An arginine on a helix of the target, a SnoaL-like domain-containing protein from Streptomyces, marks the site addressed by this 78-residue minibinder. Acidic side chains follow it along the helix, while a nearby strand and loop offer nonpolar surface.

Target sequence: MTARTTVNREDAIRKNLEVVAAHLDREARDIDAALALYTDDVVWEAPSRGVVLRGKQRIAENYRDLFGCLDIHSTTLLRQTATEEWVFNDKLLSVTITGDLIPGLDFPVGTKLSVRKLGAFQLRDGLICREISHESWRPAGGITDHDDVPQEP

Starting binder sequence: GEMRRELVERVRAFRANPGGVTESDLNKFFKSAFLADNQEPTEDSDERFAYLLRARELLERGAPVEEIIDVAERMLAA

Backbone model:
Amino acid sequence: MTARTTVNREDAIRKNLEVVAAHLDREARDIDAALALYTDDVVWEAPSRGVVLRGKQRIAENYRDLFGCLDIHSTTLLRQTATEEWVFNDKLLSVTITGDLIPGLDFPVGTKLSVRKLGAFQLRDGLICREISHESWRPAGGITDHDDVPQEP
Amino acid sequence: GEMRRELVERVRAFRANPGGVTESDLNKFFKSAFLADNQEPTEDSDERFAYLLRARELLERGAPVEEIIDVAERMLAA
């Protein structure tokens, strides 16, 4: 690995992190700006809910329903890593259900949930070509307090 | 397949009693159709998606329920 090749890889990783950070910052508030960071052939997945969406317009309609049915109280980035092709992040969200248009969830409106989300983003030429939302949705204040995330292995 | 049959039955129920149809009923119907197409796409999925977008516009404008049921029927015929 030459010094020039190492710098090019580090620059690609840095740009990938910036693109994913920008996409996530825009997601709930400026969907058109968030979609601009996708490729035209992007695929979006939420495997635990059985959802696969192809293309920016279908993803936009799904985000509209998703964010229209949630009140997000907090988002905590727990950890993140990246390669020249992928960004992975592990996030904890505190939410309340405000609508019933989220497929694969069977919680009444008003239910407070803790959501653990492992996001996987594949990048090609500085744009997101695949986004995978691995989610667990658990009632807040359950038998175990999974909001108390262990810091060390 | 079987999901499409359920959607057809739902639209028939809407047409049989339009006065009982809420905005929530319509939103759920179009969301179900949207997701079914994403899971089992066909050559006509883009046409049905265009009807879905039209239905969302009508709902946002507060259009009469019967007009939105018309769009649902056209979408399922596509």

That arginine is target R58, and the binder's second and third helices both reach it. All structures and binding effects here are computed, not measured. Changes are always to the binder, and each mutant is built on and compared with the running best.

## Mutant 1

Binder K31 hydrogen-bonds to target N62, forms a salt bridge with target D65 and rests against target L101 and P103. What is the effect of K31→V on binding?

Prediction: Negative, strongly so. No reliable binding pose emerges. Valine cannot replace the lysine's polar bonds, which the starting design probably depends on.

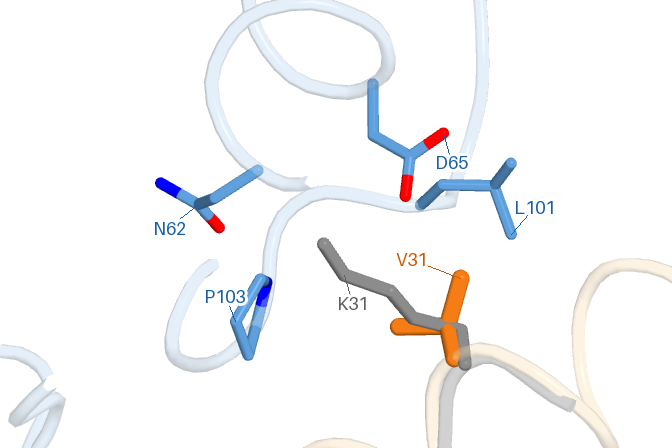
K31→V overlaid on the earlier pose, with the old side chain gray, the new one orange and target N62, D65, L101 and P103 blue. Only one of the repeated predictions is pictured each time, with dashes for its possible hydrogen bonds; the text counts only contacts that most of the models share.

## Mutant 2

Binder E47, on helix 3, has no lasting contact with the target. Is binding better after E47→R, or not?

Prediction: Not better; about the same. Arginine makes no steady contact either, which likely explains the tolerance, although some contacts elsewhere rearrange. The change is not kept.

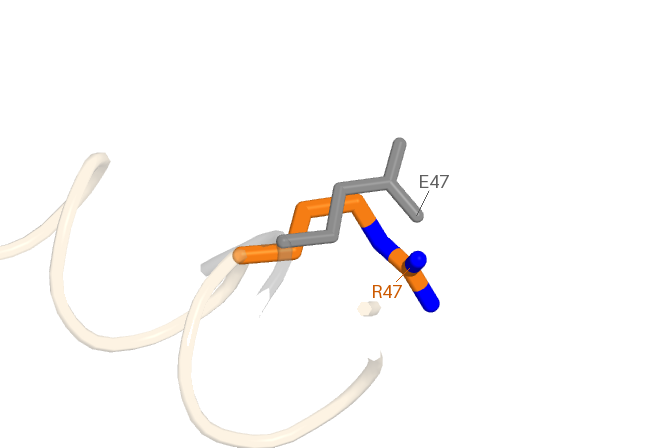
E47→R, with no target residue near enough to draw.

## Mutant 3

Along binder helix 2, K31 bonds to target N62 and D65, F34 and N38 meet target L53 and R58, and Q39 hydrogen-bonds to the backbone of target G50. Can I order K31→A + F34→A + N38→Q + Q39→T without worrying about losing binding?

Prediction: No, binding likely drops sharply. The binder's placement becomes uncertain. Losing an aromatic ring and polar bonds together may be too costly, but no single change can be blamed.

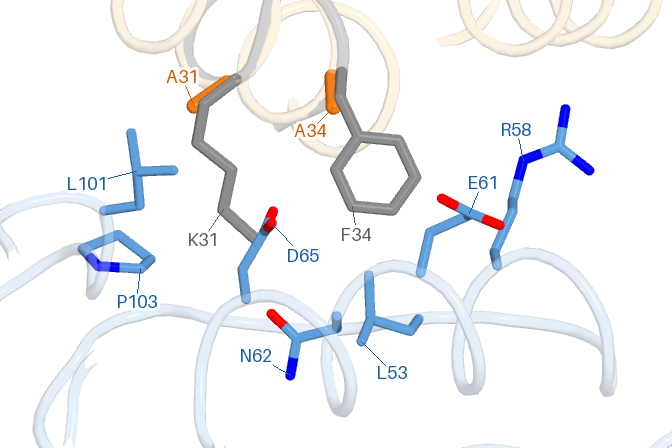
K31→A + F34→A overlaid on the earlier pose, near target L53, R58, N62 and D65.

## Mutant 4

Binder F34 and N38 contact target L53 and R58, binder L35 lies against target P103, and binder D46 pairs with target R58. Would F34→Y + L35→I + N38→S + D46→E hurt the binder's grip?

Prediction: Yes, it would weaken binding. The new contacts cannot be assigned reliably. These are conservative changes, so shape and reach may matter as well as chemical class.

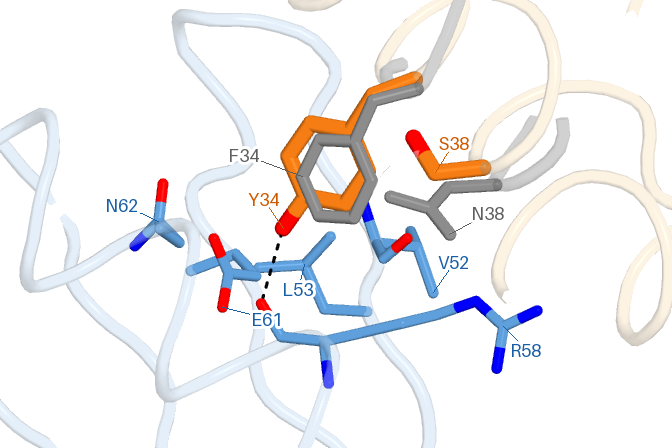
F34→Y + N38→S near target L53, R58 and E61.

## Mutant 5

Binder N27 touches target L101, binder L35 touches target P103, and binder Q39 bonds to target G50, while T42 in a binder loop has no regular partner. Is binding preserved, improved or reduced following N27→R + L35→Y + Q39→K + T42→D?

Prediction: Improved. Binder Y35 lies against target V51, L53 and P103 and hydrogen-bonds to target N62 and D65. Binder R27 still touches target L101, K39 only grazes the target strand, and D42 stays free. Binder F34 also gains contact with target E61.

Tyrosine plausibly helps because its ring suits the nonpolar patch while its hydroxyl reaches polar neighbors, though its contribution is not isolated. All four changes carry forward into the new running best.

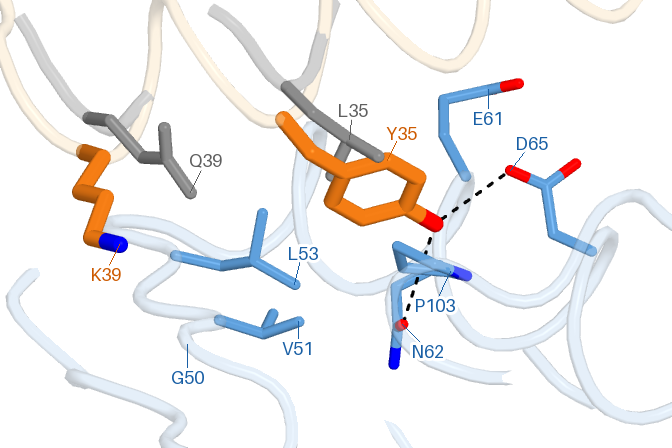
L35→Y + Q39→K near target G50, L53, N62, D65 and P103.

## Mutant 6

Binder R56, on helix 3, forms salt bridges with target E61 and D65. What does R56→Y do to binding?

Prediction: Negative, by a wide margin. No dependable pose remains. A neutral ring cannot balance two carboxylates, suggesting that this patch needs a positive partner.

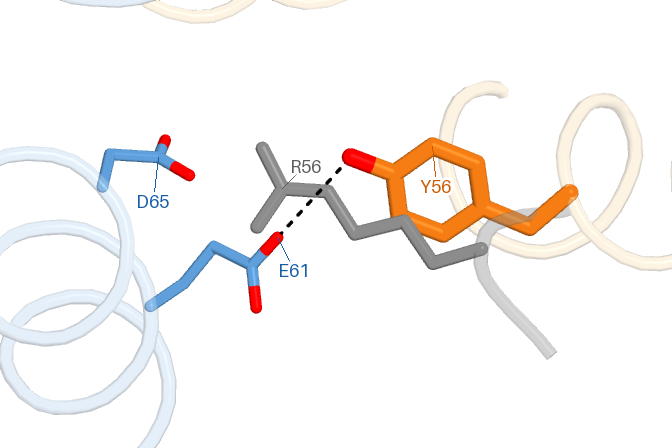
R56→Y beside target E61 and D65.

## Mutant 7

Binder P18 is a loop residue without steady target contact, and binder R27 touches target L101. Binder F34 and Y35 both span the target's strand and helix. Is binding better after P18→L + R27→S + F34→K + Y35→L, or not?

Prediction: Not. It is far worse, and the binder cannot be placed with confidence. Removing both rings probably strips away packing, and the new lysine may repel target R58.

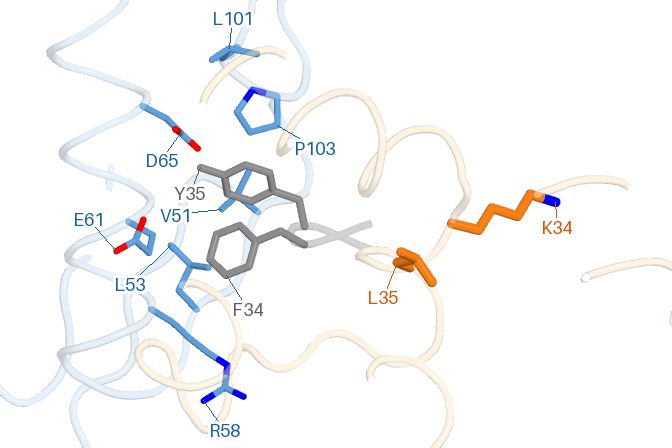
F34→K + Y35→L overlaid on the earlier pose, near target L53, R58, D65 and P103.

## Mutant 8

Binder Y35 hydrogen-bonds to target N62 and D65, and binder N38 to target R58. Binder F49 covers target Q57, R58 and E61, while binder S32 has no steady partner. Can I order S32→A + Y35→F + N38→F + F49→I without risking binding?

Prediction: No, binding likely falls steeply. The pose is unresolved. Neither new phenylalanine can supply the former hydrogen bonds, and isoleucine may cover the target helix less well than a ring.

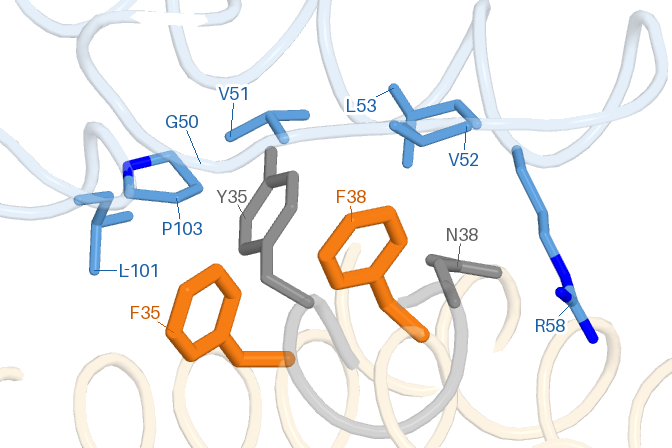
Y35→F + N38→F near target V51, L53, R58 and P103.

## Mutant 9

Binder S45, on helix 3, hydrogen-bonds to target R58 through its own backbone. Would S45→Y hurt the binder's grip?

Prediction: Yes, it would weaken binding. Tyrosine keeps the backbone bond and adds packing and hydrogen bonding with target R58. These contacts do not explain the decline.

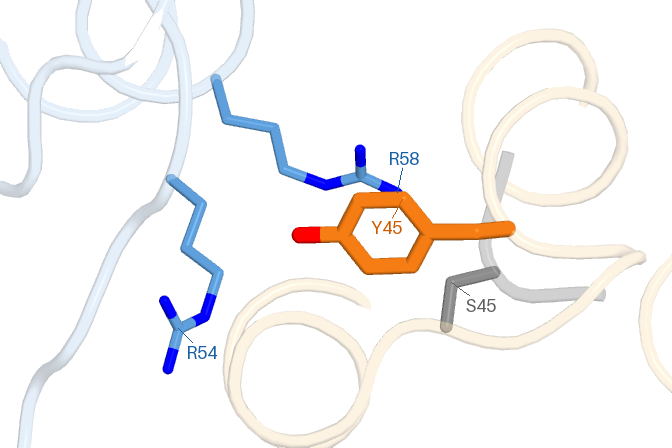
S45→Y beside target R54 and R58.

## Mutant 10

Binder K28 pairs with target D100, and binder R56 with target E61 and D65. Binder F34 and Y35 both lean on target L53. Is binding preserved, improved or reduced following K28→A + F34→K + Y35→H + R56→E?

Prediction: Greatly reduced, with no trustworthy pose. Likely contributors are the lost salt bridges, altered aromatic packing and a glutamate facing the target's acids.

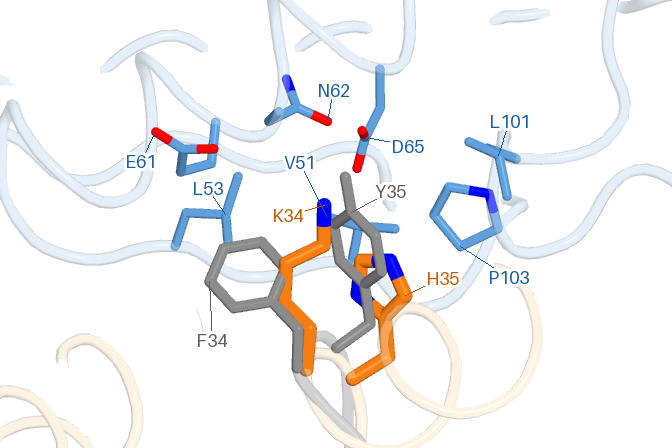
F34→K + Y35→H overlaid on the earlier pose, near target L53, E61, N62 and D65.

## Mutant 11

In the running best, binder R27 and K31 touch target L101, and K31 bonds to the backbone of target D100. Binder D46 pairs with target R58, and binder L53 touches target E61. What is the effect of R27→A + K31→P + D46→E + L53→F?

Prediction: Negative, and heavily so. The binding position is uncertain. Proline may distort helix 2, though the other changes could also contribute.

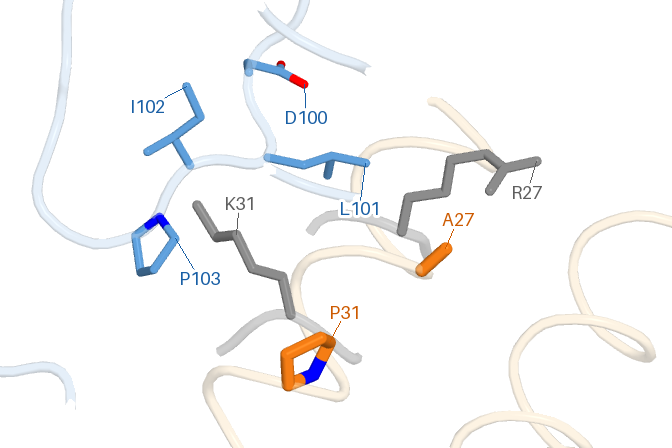
R27→A + K31→P overlaid on the earlier pose, near target D100, L101, I102 and P103.

## Mutant 12

Binder Y35 bonds to target N62 and D65, and binder N38 to target R58. Binder L53 rests on target E61, while binder L52 lacks a steady contact. Is binding better after Y35→R + N38→E + L52→V + L53→A, or not?

Prediction: Not. It is much worse, and no convincing pose appears. The new charges look complementary to target D65 and R58, but apparently cannot make up for the packing and hydrogen bonds disturbed.

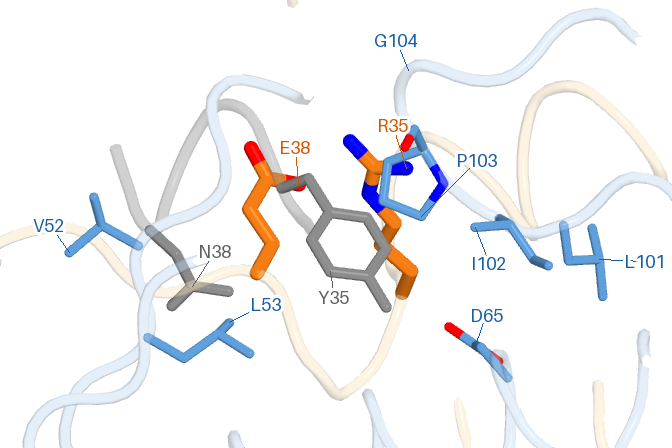
Y35→R + N38→E overlaid on the earlier pose, near target L53, D65 and P103.

## Mutant 13

Binder F34 and Y35 cover target L53, binder K39 brushes target G50 and V52, and binder R56 bridges target E61 and D65. Can I order F34→V + Y35→V + K39→A + R56→M and expect to keep binding?

Prediction: No, a large drop is likely. The complex is poorly defined, perhaps because valines cannot fill the space of the rings and methionine lacks arginine's charge.

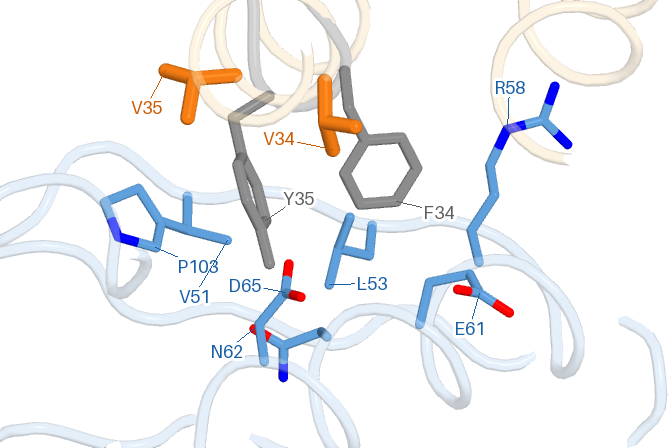
F34→V + Y35→V overlaid on the earlier pose, near target L53, R58, N62 and P103.

## Mutant 14

Binder K31 contacts target D100 and L101, while binder N38, D46 and F49 all engage target R58. Would K31→H + N38→L + D46→N + F49→L loosen the binder's grip?

Prediction: Yes, severely. No pose is well supported. Target R58 stands to lose a hydrogen bond, a charge partner and an aromatic neighbor at once, which may account for the result.

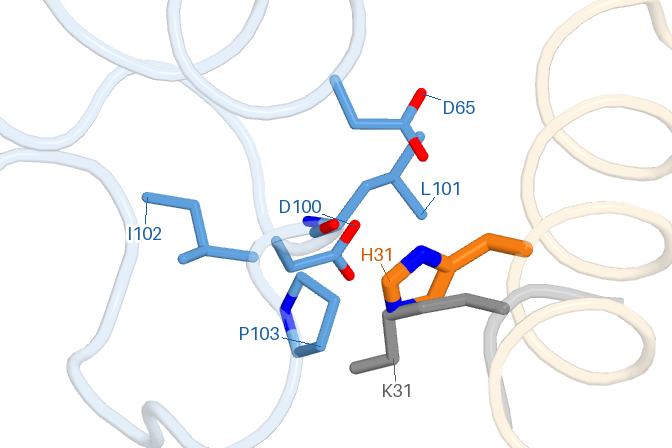
K31→H near target D65, D100, L101 and P103.

## Mutant 15

Binder K31, on helix 2, lies against target L101 and hydrogen-bonds to the backbone of target D100. Is binding preserved, improved or reduced following K31→A?

Prediction: Greatly improved, and this becomes the running best. Alanine keeps the contact with target L101. Binder Y35 leaves target V51 and L53 and settles against target D65, retaining its hydrogen bonds.

Why might this differ from K31→V? In the starting design, the lysine bonds to target N62 and D65. Here binder Y35 does that job, so trimming the lysine may relieve crowding. Alanine also suits a helix better than valine. Mutant 3 includes K31→A too, but lacks Y35 and removes F34.

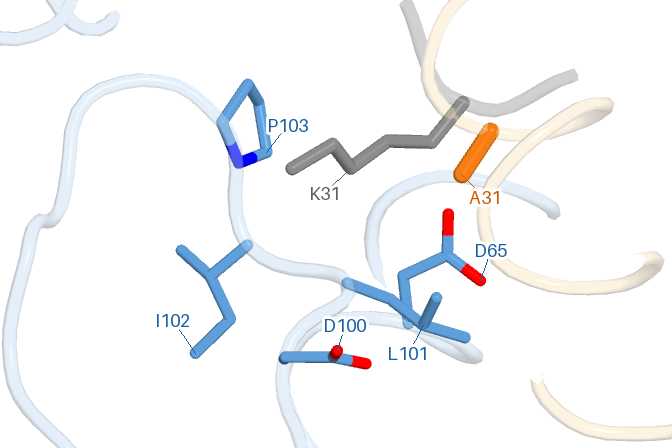
K31→A near target D65, D100, L101 and P103.

## Mutant 16

Binder F34 and F49 flank target R58 and E61. Binder L52 skims target E61, and binder R56 pairs with target E61 and D65. What is the effect of F34→V + F49→H + L52→I + R56→E?

Prediction: Negative, by a lot. The binder has no reliable placement. Reduced aromatic cover and repulsion from the target's acids are plausible causes.

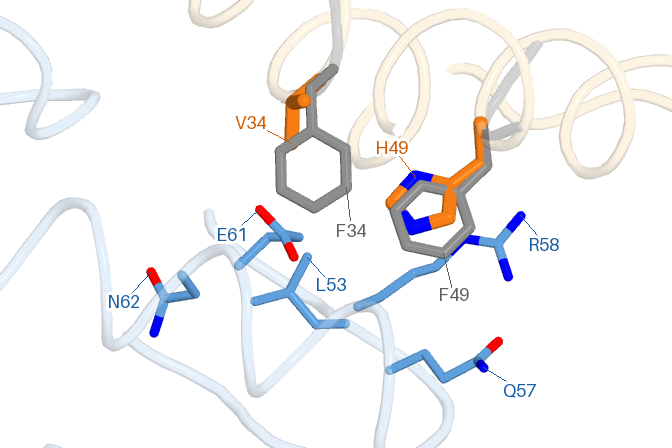
F34→V + F49→H overlaid on the earlier pose, near target L53, Q57, R58 and E61.

## Mutant 17

Binder Y35 bonds to target N62 and D65, and binder N38 to target R58. Binder K39 rests on target G50, while binder R48 has no steady partner. Is binding better after Y35→L + N38→R + K39→Q + R48→A, or not?

Prediction: Not. It is far worse, and the pose shifts. Binder R38 bonds to target V52, N62, D65 and L101, binder L35 touches target L101 and P103, and binder Q39 reaches the backbone of target R49. Binder D37 also pairs with target R58.

However, binder R27 and A31 leave target L101, and binder F34 leaves target L53. The new bonds apparently do not repay the loss of this packing and the tyrosine.

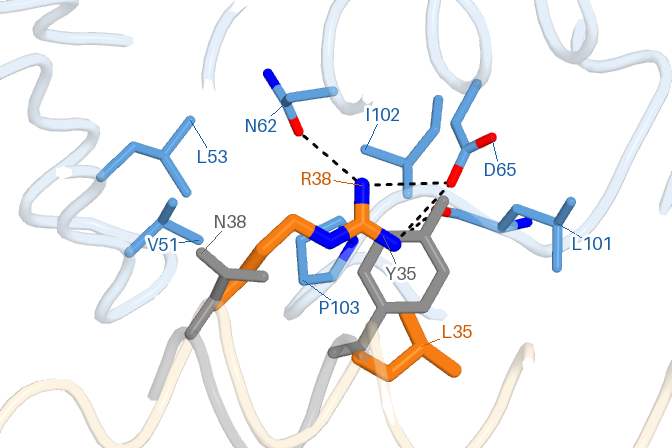
Y35→L + N38→R, with the old binder overlaid on the new pose, near target L53, N62, D65 and P103.

## Mutant 18

Binder F34 touches target L53, R58 and E61, and binder Y35 meets target N62, D65 and P103. Binder K39 touches target G50, while binder A36 has no lasting contact. Can I order F34→Y + Y35→L + A36→L + K39→Q without worrying about binding?

Prediction: No, binding likely drops a great deal. Binder Y34 keeps target L53 and bonds to the backbone of target R58, but binder N38 loses its bond to that arginine. Binder L35 retains only target P103, while binder L36 and Q39 add little contact. The missing hydrogen bonds are a likely cause.

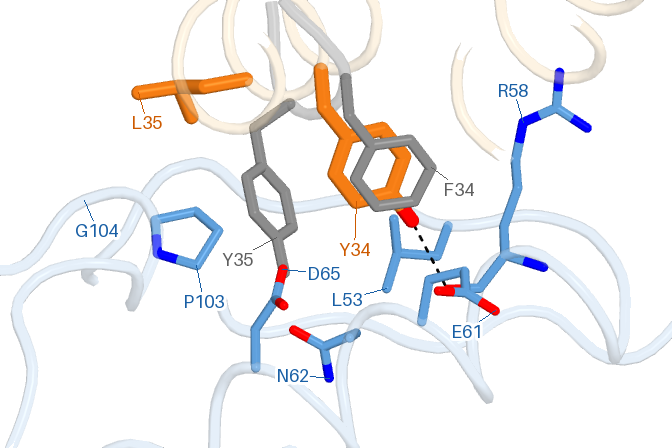
F34→Y + Y35→L near target L53, R58, N62, D65 and P103.

## What this target wants

The best design overall is mutant 15, carrying N27→R + K31→A + L35→Y + Q39→K + T42→D. It has a confidently modelled interface and is predicted to bind far better than the start.

Final binder sequence: GEMRRELVERVRAFRANPGGVTESDLRKFFASAFYADNKEPDEDSDERFAYLLRARELLERGAPVEEIIDVAERMLAA

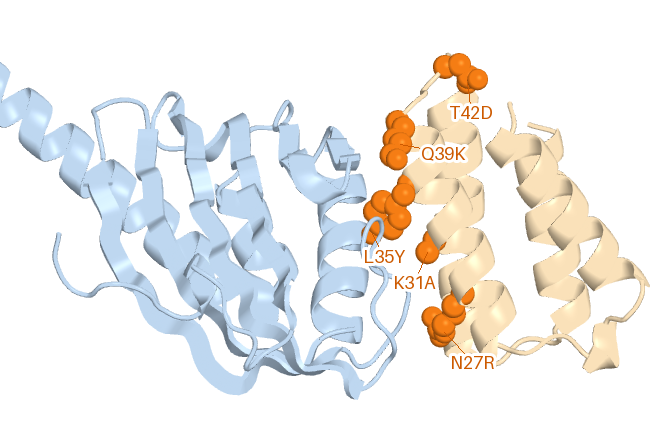
The final complex, with the target pale blue, the binder pale orange and side chains that differ from the start as orange spheres.

The predictions favor surrounding target R58 with binder F34 and F49 for aromatic packing, N38 and the S45 backbone for hydrogen bonds, and D46 for opposite charge. Support for most of these comes from combined changes, so their separate importance is uncertain. Single-change evidence favors keeping the positive binder R56 opposite target E61 and D65.

They also favor tyrosine at binder position 35, linking target N62, D65 and P103, and, with that tyrosine present, a small alanine at 31. Binder R27 and K28 complete the modelled interface at target D100 and L101.

The predictions argue against tyrosine at binder position 45 or 56, and against sets of changes that remove the aromatic rings or put an acid at 56. They also discourage replacing binder K31 before another side chain takes over its bonds to target N62 and D65.